# Side-chain replacements in a minibinder against ribosomal protein S18-alanine N-acetyltransferase

The target was ribosomal protein S18-alanine N-acetyltransferase from Clostridia.

Target sequence: MTESDVKRVSELEKICFRTPWSYNSILGELSNSVAFYIVALDGDEICGYAGEWIMFDEAHMTNIGVEPAHRQRGIAREMIIRLMQEALRRGAERMTLEVRENNHTAQRLYASLGFAYAGMRKRYYSDTGENALILWNDCIIETYEKHCGNNRFSFIKEENDNAQD

Starting binder: DEEKKKLAKEIYDAFPEINEALNKMWREAKKKGDKELQESLKRAWYVVMKLRLGFMSYLDTGVFDEDYYAFHVEIQ

Computed backbone of the complex, before any changes:
């Protein structure tokens, strides 16, 4: 994600969530040294975004959203795998996220990516009063190797990482 | 209340340095095999992370609420 992407990502936040992060908060993530944010493209059009905070040996997924018209095309799966790739590059071994207790579709996707139930935060989502399920993948390299070895990213541009090392 | 937001912005902008220092402490603790400090640093960073979210909500809404920006998933 680059500065030129932030306007469209902010629009997707408003489409996807009742309490969206502000434009300035999303922009601020570009200056967050532990953050990594990506966009998904269909042609030249941004159709999704995802982010994480990589700290110590852990990655903490933040927001992930897919434009409604582009859902159920494997875009979220690709974004999560790309987040795992960067987490591994920075030395993380495990990944965690929070998900609404009633978002069964997302929970099934995360289970398929090696995430398992680890706890609950009561009334975490203030808009609905829902609990959040806390999920952990304790070995993200296993998930990454299983998926990366058989698939290319269809919606995510892989950057040349040797220029950033 | 522009003065309060200005001070909140200064605090918010300091978190990268805090995170860098925590990561340095983590790496030293790992080299020494100090598992107790490693776990303490993870608990400390959780507090730092929640503070940052609280200042982010304050700058955006005028209300300090560390739970305002729950991590959201809309991916179907």
């Amino acid at each position: 994600m680059t500065e030129s992407d932030v306007k469209r990502v902010s629009e997707l936040e408003k489409i996807c969530f009742r309490t969206p992060w502000s434009y300035n908060s999303i922009l601020g993530e570009l200056s967050n040294s532990v953050a990594f944010y990506i966009v998904a493209l269909d042609g030249d059009e941004i159709c999704g975004y995802a982010g994480e905070w990589i700290m110590f040996d852990e990655a903490h997924m933040t927001n992930i959203g897919v434009e409604p018209a582009h859902r159920q095309r494997g875009i979220a799966r690709e974004m999560i795998i790309r987040l795992m790739q960067e987490a591994l590059r920075r030395g993380a071994e495990r990944m965690t996220l929070e998900v609404r207790e009633n978002n069964h579709t997302a929970q099934r996707l995360y289970a398929s990516l090696g995430f398992a139930y680890a706890g609950m935060r009561k009334r975490y989502y203030s808009d609905t009063g829902e609990n959040a399920l806390i999920l952990w993948n304790d070995c993200i390299i296993e998930t990454y190797e299983k998926h990366c070895g058989n698939n290319r990213f269809s919606f995510i541009k892989e950057e040349n990482d040797n220029a950033q090392d | 209340d522009e003065e309060k937001k200005k001070l909140a912005k200064e605090i918010y902008d300091a978190f990268p340095e805090i995170n860098e220092a925590l990561n340095k402490m983590w790496r030293e603790a790992k080299k020494k095999g100090d598992k107790e400090l490693q776990e303490s640093l993870k608990r400390a960073w959780y507090v730092v992370m929640k503070l940052r979210l609280g200042f982010m909500s304050y700058l955006d809404t005028g209300v300090f609420d560390e739970d305002y920006y729950a991590f959201h998933v809309e991916i179907q």

All structures and effects on binding described here were predicted by computer, not measured.

## 1. Glu74→Asn

With Glu74→Asn, the binder was predicted to hold the target just as tightly. This position in the binder's C-terminal loop lost its salt bridge to target Arg71 but gained a hydrogen bond to the backbone of target Cys16. Its main-chain bonds to target Ile64 and Val66 survived, suggesting that the charge was dispensable. The starting sequence remained the working design.

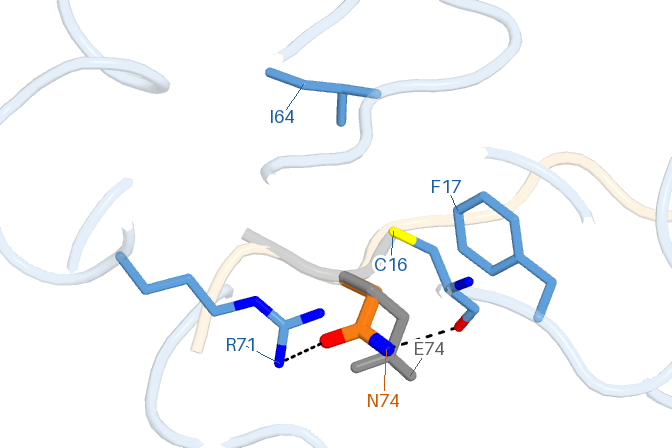
Glu74→Asn near target Cys16, Phe17, Ile64 and Arg71, with the old side chain gray, the new one orange and target residues blue. These views use one predicted model apiece and draw its polar contacts as dashes; the text follows the consensus of the predictions, so the two can differ.

## 2. Tyr46→Arg

The computed verdict on Tyr46→Arg was a neutral change. Tyr46, in the binder's second helix, had leaned against target Arg121 and hydrogen-bonded to it, while arginine found no stable partner. That interaction apparently contributed little, or shifts elsewhere made up for it. Tyrosine stayed.

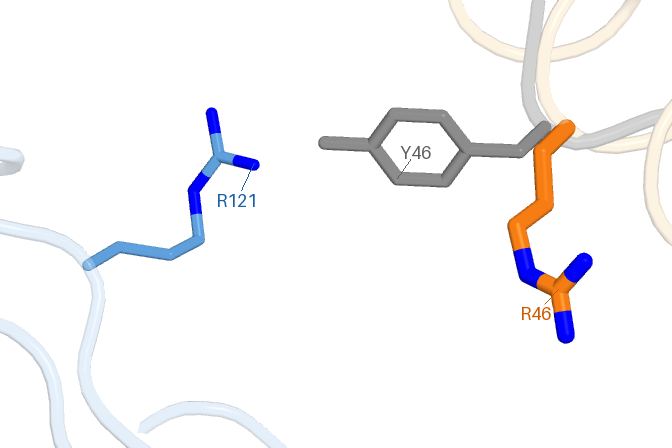
Tyr46→Arg beside target Arg121.

## 3. Ile75→Ser

Ile75→Ser was assessed for its effect on binding, and the prediction was neutral. The loop isoleucine had filled a hydrophobic patch formed by target Ile64, Val66, Ala76, Ala106 and Leu109. Small, polar serine only grazed target Arg71 and Asn103. The contacts did not explain why leaving the patch cost so little, and serine was not adopted.

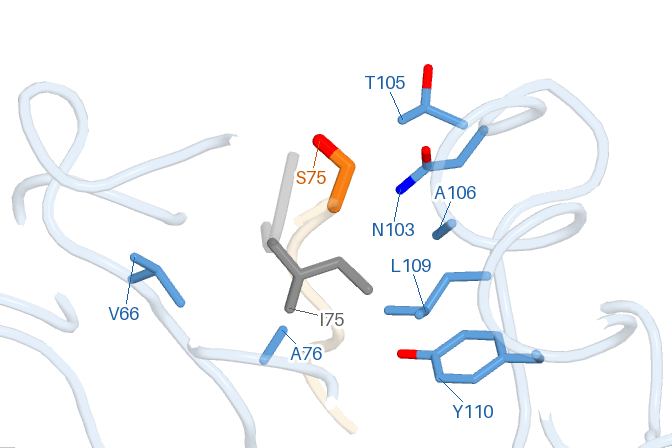
Ile75→Ser with target Val66, Ala76, Ala106 and Leu109.

## 4. Ile75→Tyr

Following Ile75→Tyr, the target was expected to be bound as well as by the working design. The ring covered much of the same patch, exchanging target Ile64 for Tyr110. Since both serine and tyrosine were tolerated, size seemed to matter little here. Isoleucine stayed.

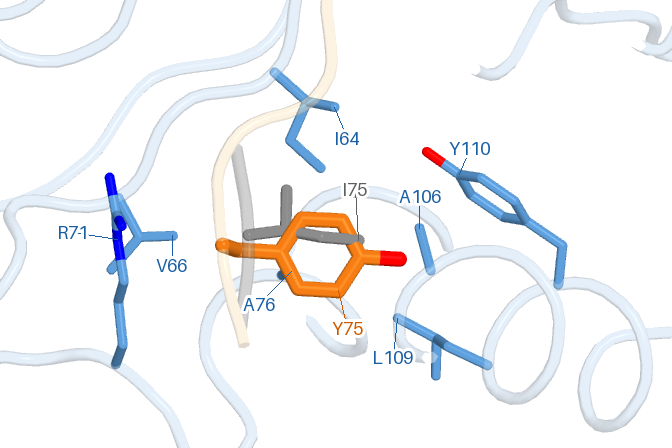
Ile75→Tyr among target Ile64, Val66, Leu109 and Tyr110.

## 5. Ala70→Ser

With Ala70→Ser, modelled binding was about the same. In the binder's loop, alanine had touched target Tyr124 and Tyr125, whereas serine met only Tyr124. The added hydroxyl found no hydrogen-bond partner on the target, and the replacement was not kept.

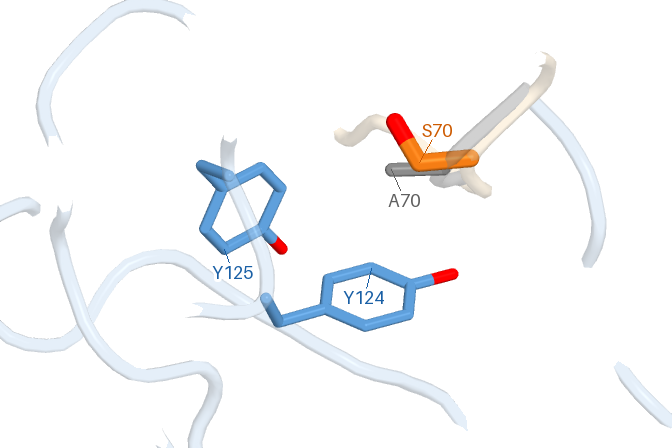
Ala70→Ser beside target Tyr124 and Tyr125.

## 6. Asn19→Ile

In the predictions, Asn19→Ile amounted to a setback. Asn19, in the binder's first helix, had rested against target Val34 and Met55, but isoleucine reached only Met55. Although both neighbors are hydrophobic, a side chain branched close to the backbone may have fitted between them poorly. Asparagine stayed.

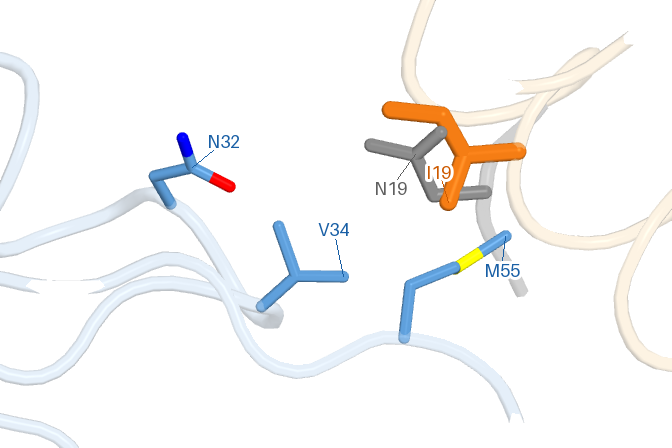
Asn19→Ile near target Asn32, Val34 and Met55.

## 7. Gln76→Ser

For Gln76→Ser, the computed effect on binding was neutral. The binder's last residue had touched target Gln72 and Thr105 and shared a main-chain hydrogen bond with Gln72. Serine made only glancing contact, so the terminus was probably a weak anchor. The working design was unchanged.

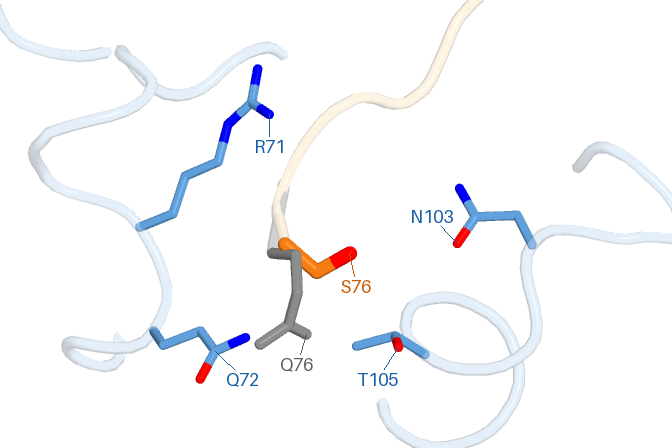
Gln76→Ser near target Arg71, Gln72 and Thr105.

## 8. Ala70→Ile

After Ala70→Ile, the target was predicted to be held about as firmly as before. Isoleucine kept contact with target Tyr124 and Tyr125, and its backbone gained a hydrogen bond to target Trp21. Binder Phe71, however, lost its backbone bond to Tyr125. The extra bulk seemed to rearrange contacts without net benefit, and alanine stayed.

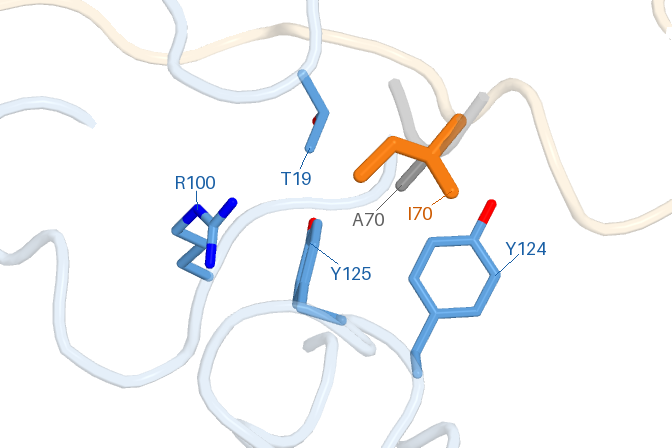
Ala70→Ile with target Thr19, Arg100, Tyr124 and Tyr125.

## 9. Glu74→Thr

With Glu74→Thr, the modelled binder held on just as tightly. Threonine gave up the salt bridge to target Arg71 while still touching Cys16 and Phe17 and pairing its backbone with Ile64 and Val66. As with asparagine, the main chain appeared to matter more than the charge. Glutamate stayed.

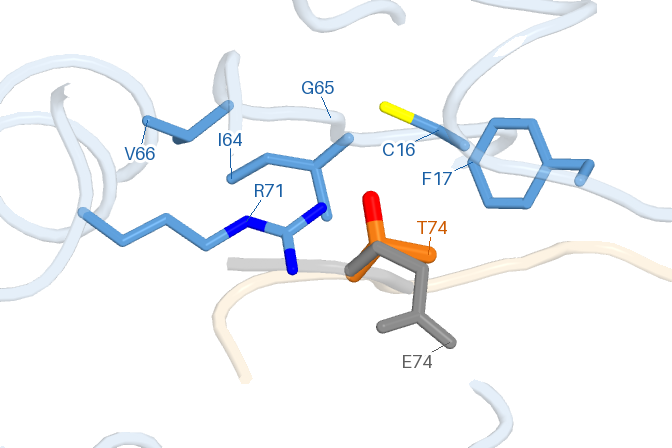
Glu74→Thr near target Cys16, Phe17, Val66 and Arg71.

## 10. Pro16→Asn

The computed verdict on Pro16→Asn was an improvement. Proline, in the binder's first helix, had scarcely reached target Ser31 and Ser33. Asparagine hydrogen-bonded to the backbone of both and to the Ser33 side chain. An amide can donate and accept hydrogen bonds, which probably suited this polar stretch, and removing proline may also have eased the helix.

Elsewhere, binder Tyr12, Trp45 and Met49 gained contact with target Gly28, Val34 and His60, respectively. This variant became the working design.

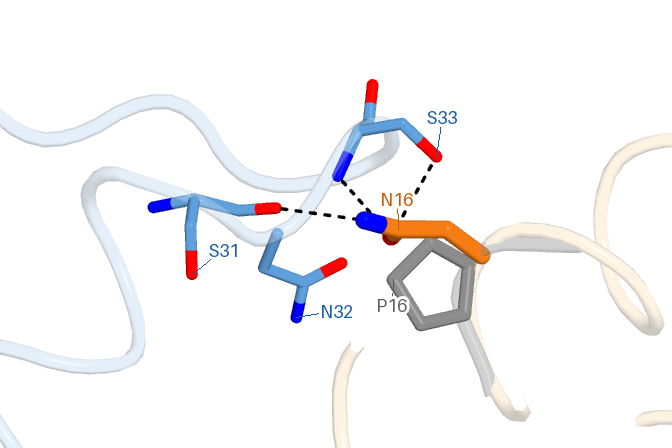
Pro16→Asn beside target Ser31, Asn32 and Ser33.

## 11. His72→Asn

His72→Asn was assessed next, and the prediction for binding was favorable. In the binder's loop, asparagine preserved histidine's hydrogen bonds to target Glu13 and the Thr19 backbone, along with its main-chain pairing with Thr62 and Ile64. It still touched target Phe17 but no longer Pro20.

Such similar contacts did not clearly explain the gain. The smaller amide may have made the same bonds with less crowding, as neighboring binder Phe71 and Val73 now also reached target His60 and Asn63, respectively. The working design now carried Pro16→Asn/His72→Asn.

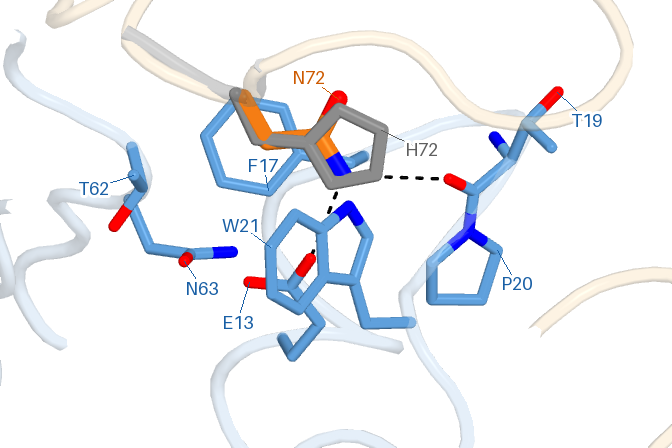
His72→Asn among target Glu13, Phe17, Thr19, Pro20 and Thr62.

## 12. Leu22→Ser

Following Leu22→Ser, the target was expected to be bound as well as by the working design. Leucine, in the first helix, had touched target Met55 and Phe56, while serine retained only Phe56. Binder Trp45 still covered both, which may have softened the loss. Leucine stayed.

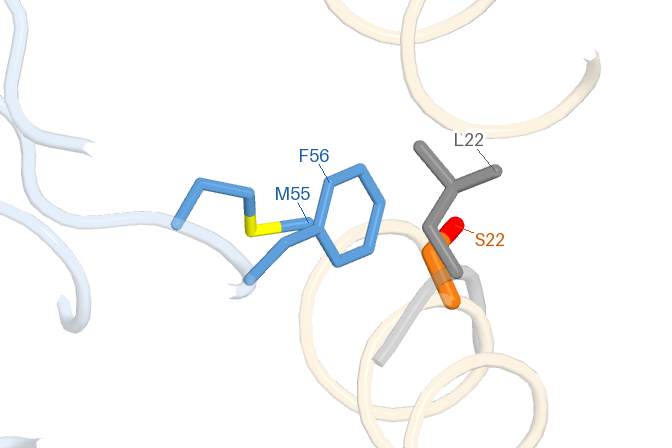
Leu22→Ser beside target Met55 and Phe56.

## 13. Asn23→Val

With Asn23→Val, the binder was predicted to hold the target far less tightly. Both residues touched target Met55 from the first helix, so the direct contact did not account for the drop. However, binder Tyr12, Trp45 and Met49 lost the contacts they had gained in trial 10. Valine is branched near the backbone and a poor helix former, so it may have disturbed how the helices sat on the target. It was rejected.

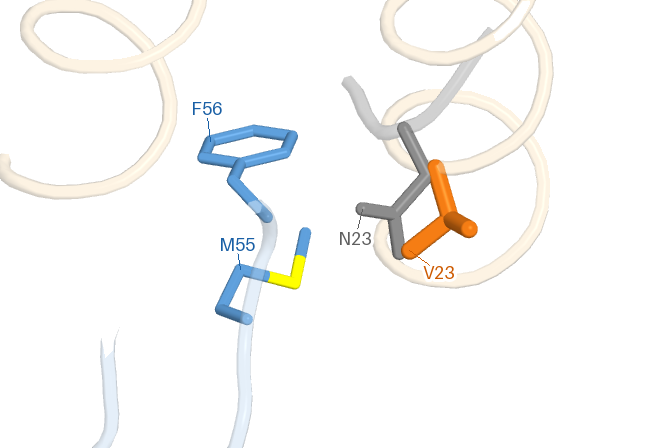
Asn23→Val beside target Met55 and Phe56.

## 14. Ile75→Leu

In the predictions, Ile75→Leu was a neutral change. In the working design, isoleucine touched target Ile64, Ala76, Leu109 and Tyr110, and leucine kept only Ile64. This matched the earlier tolerance of serine and tyrosine, again suggesting that filling this patch mattered little. Isoleucine stayed.

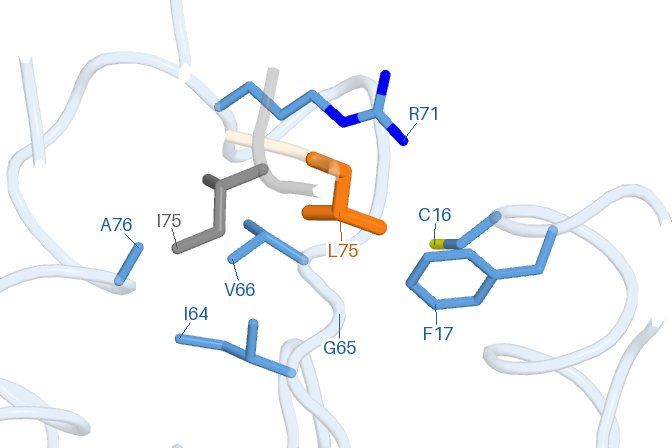
Ile75→Leu near target Ile64, Val66, Arg71 and Ala76.

## 15. Tyr46→Asp

For Tyr46→Asp, the computed effect on binding was unfavorable. Aspartate lost tyrosine's contact with target Arg121 and formed no lasting salt bridge in its place. Arginine had lost that contact without penalty, though in the starting design, so the loss alone was an unlikely cause. Aspartate's low helix propensity may have contributed, and binder Tyr12, Trp45 and Met49 shed the same contacts as in trial 13. Tyrosine stayed.

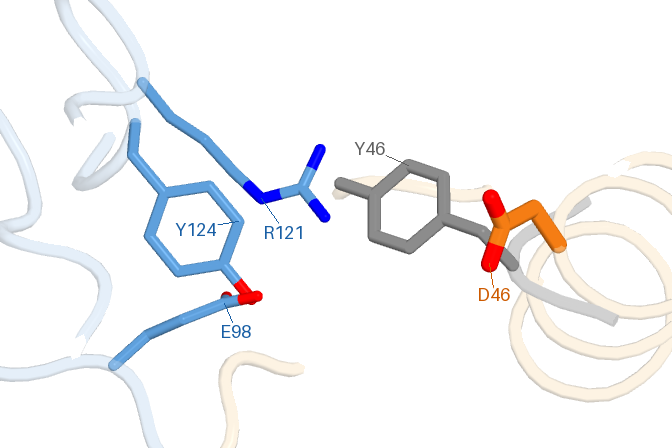
Tyr46→Asp near target Glu98, Arg121 and Tyr124.

## The final design and what the target favors

The best design carried Pro16→Asn/His72→Asn. It had a confidently modelled interface and was predicted to bind far better than the starting sequence.

Final binder: DEEKKKLAKEIYDAFNEINEALNKMWREAKKKGDKELQESLKRAWYVVMKLRLGFMSYLDTGVFDEDYYAFNVEIQ

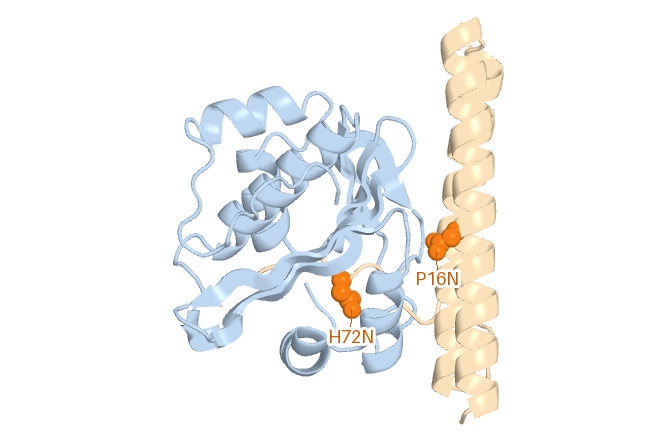
The final complex, with the target pale blue, the binder pale orange and the side chains changed from the start as orange spheres.

The predictions favored small amides where the target offered backbone hydrogen bonds: binder Asn16 against target Ser31 and Ser33, and binder Asn72 against target Glu13 and Thr19. They also favored keeping binder Asn19 and Asn23 beside target Met55.

The modelled hydrophobic core placed binder Trp26, Leu41, Trp45, Met49, Met56 and Phe71 across target Trp21, Trp53, Met55 and Phe56. Around it, binder Lys42 formed salt bridges with target Asp57 and Glu58, and binder Arg52 with target Glu29. None of these binder residues was varied, so their importance was inferred from contacts alone.

Binder positions 22, 70, 74, 75 and 76 accepted every replacement tried, with no predicted gain. The predictions argued against isoleucine at binder position 19, aspartate at 46 and, most strongly, valine at 23.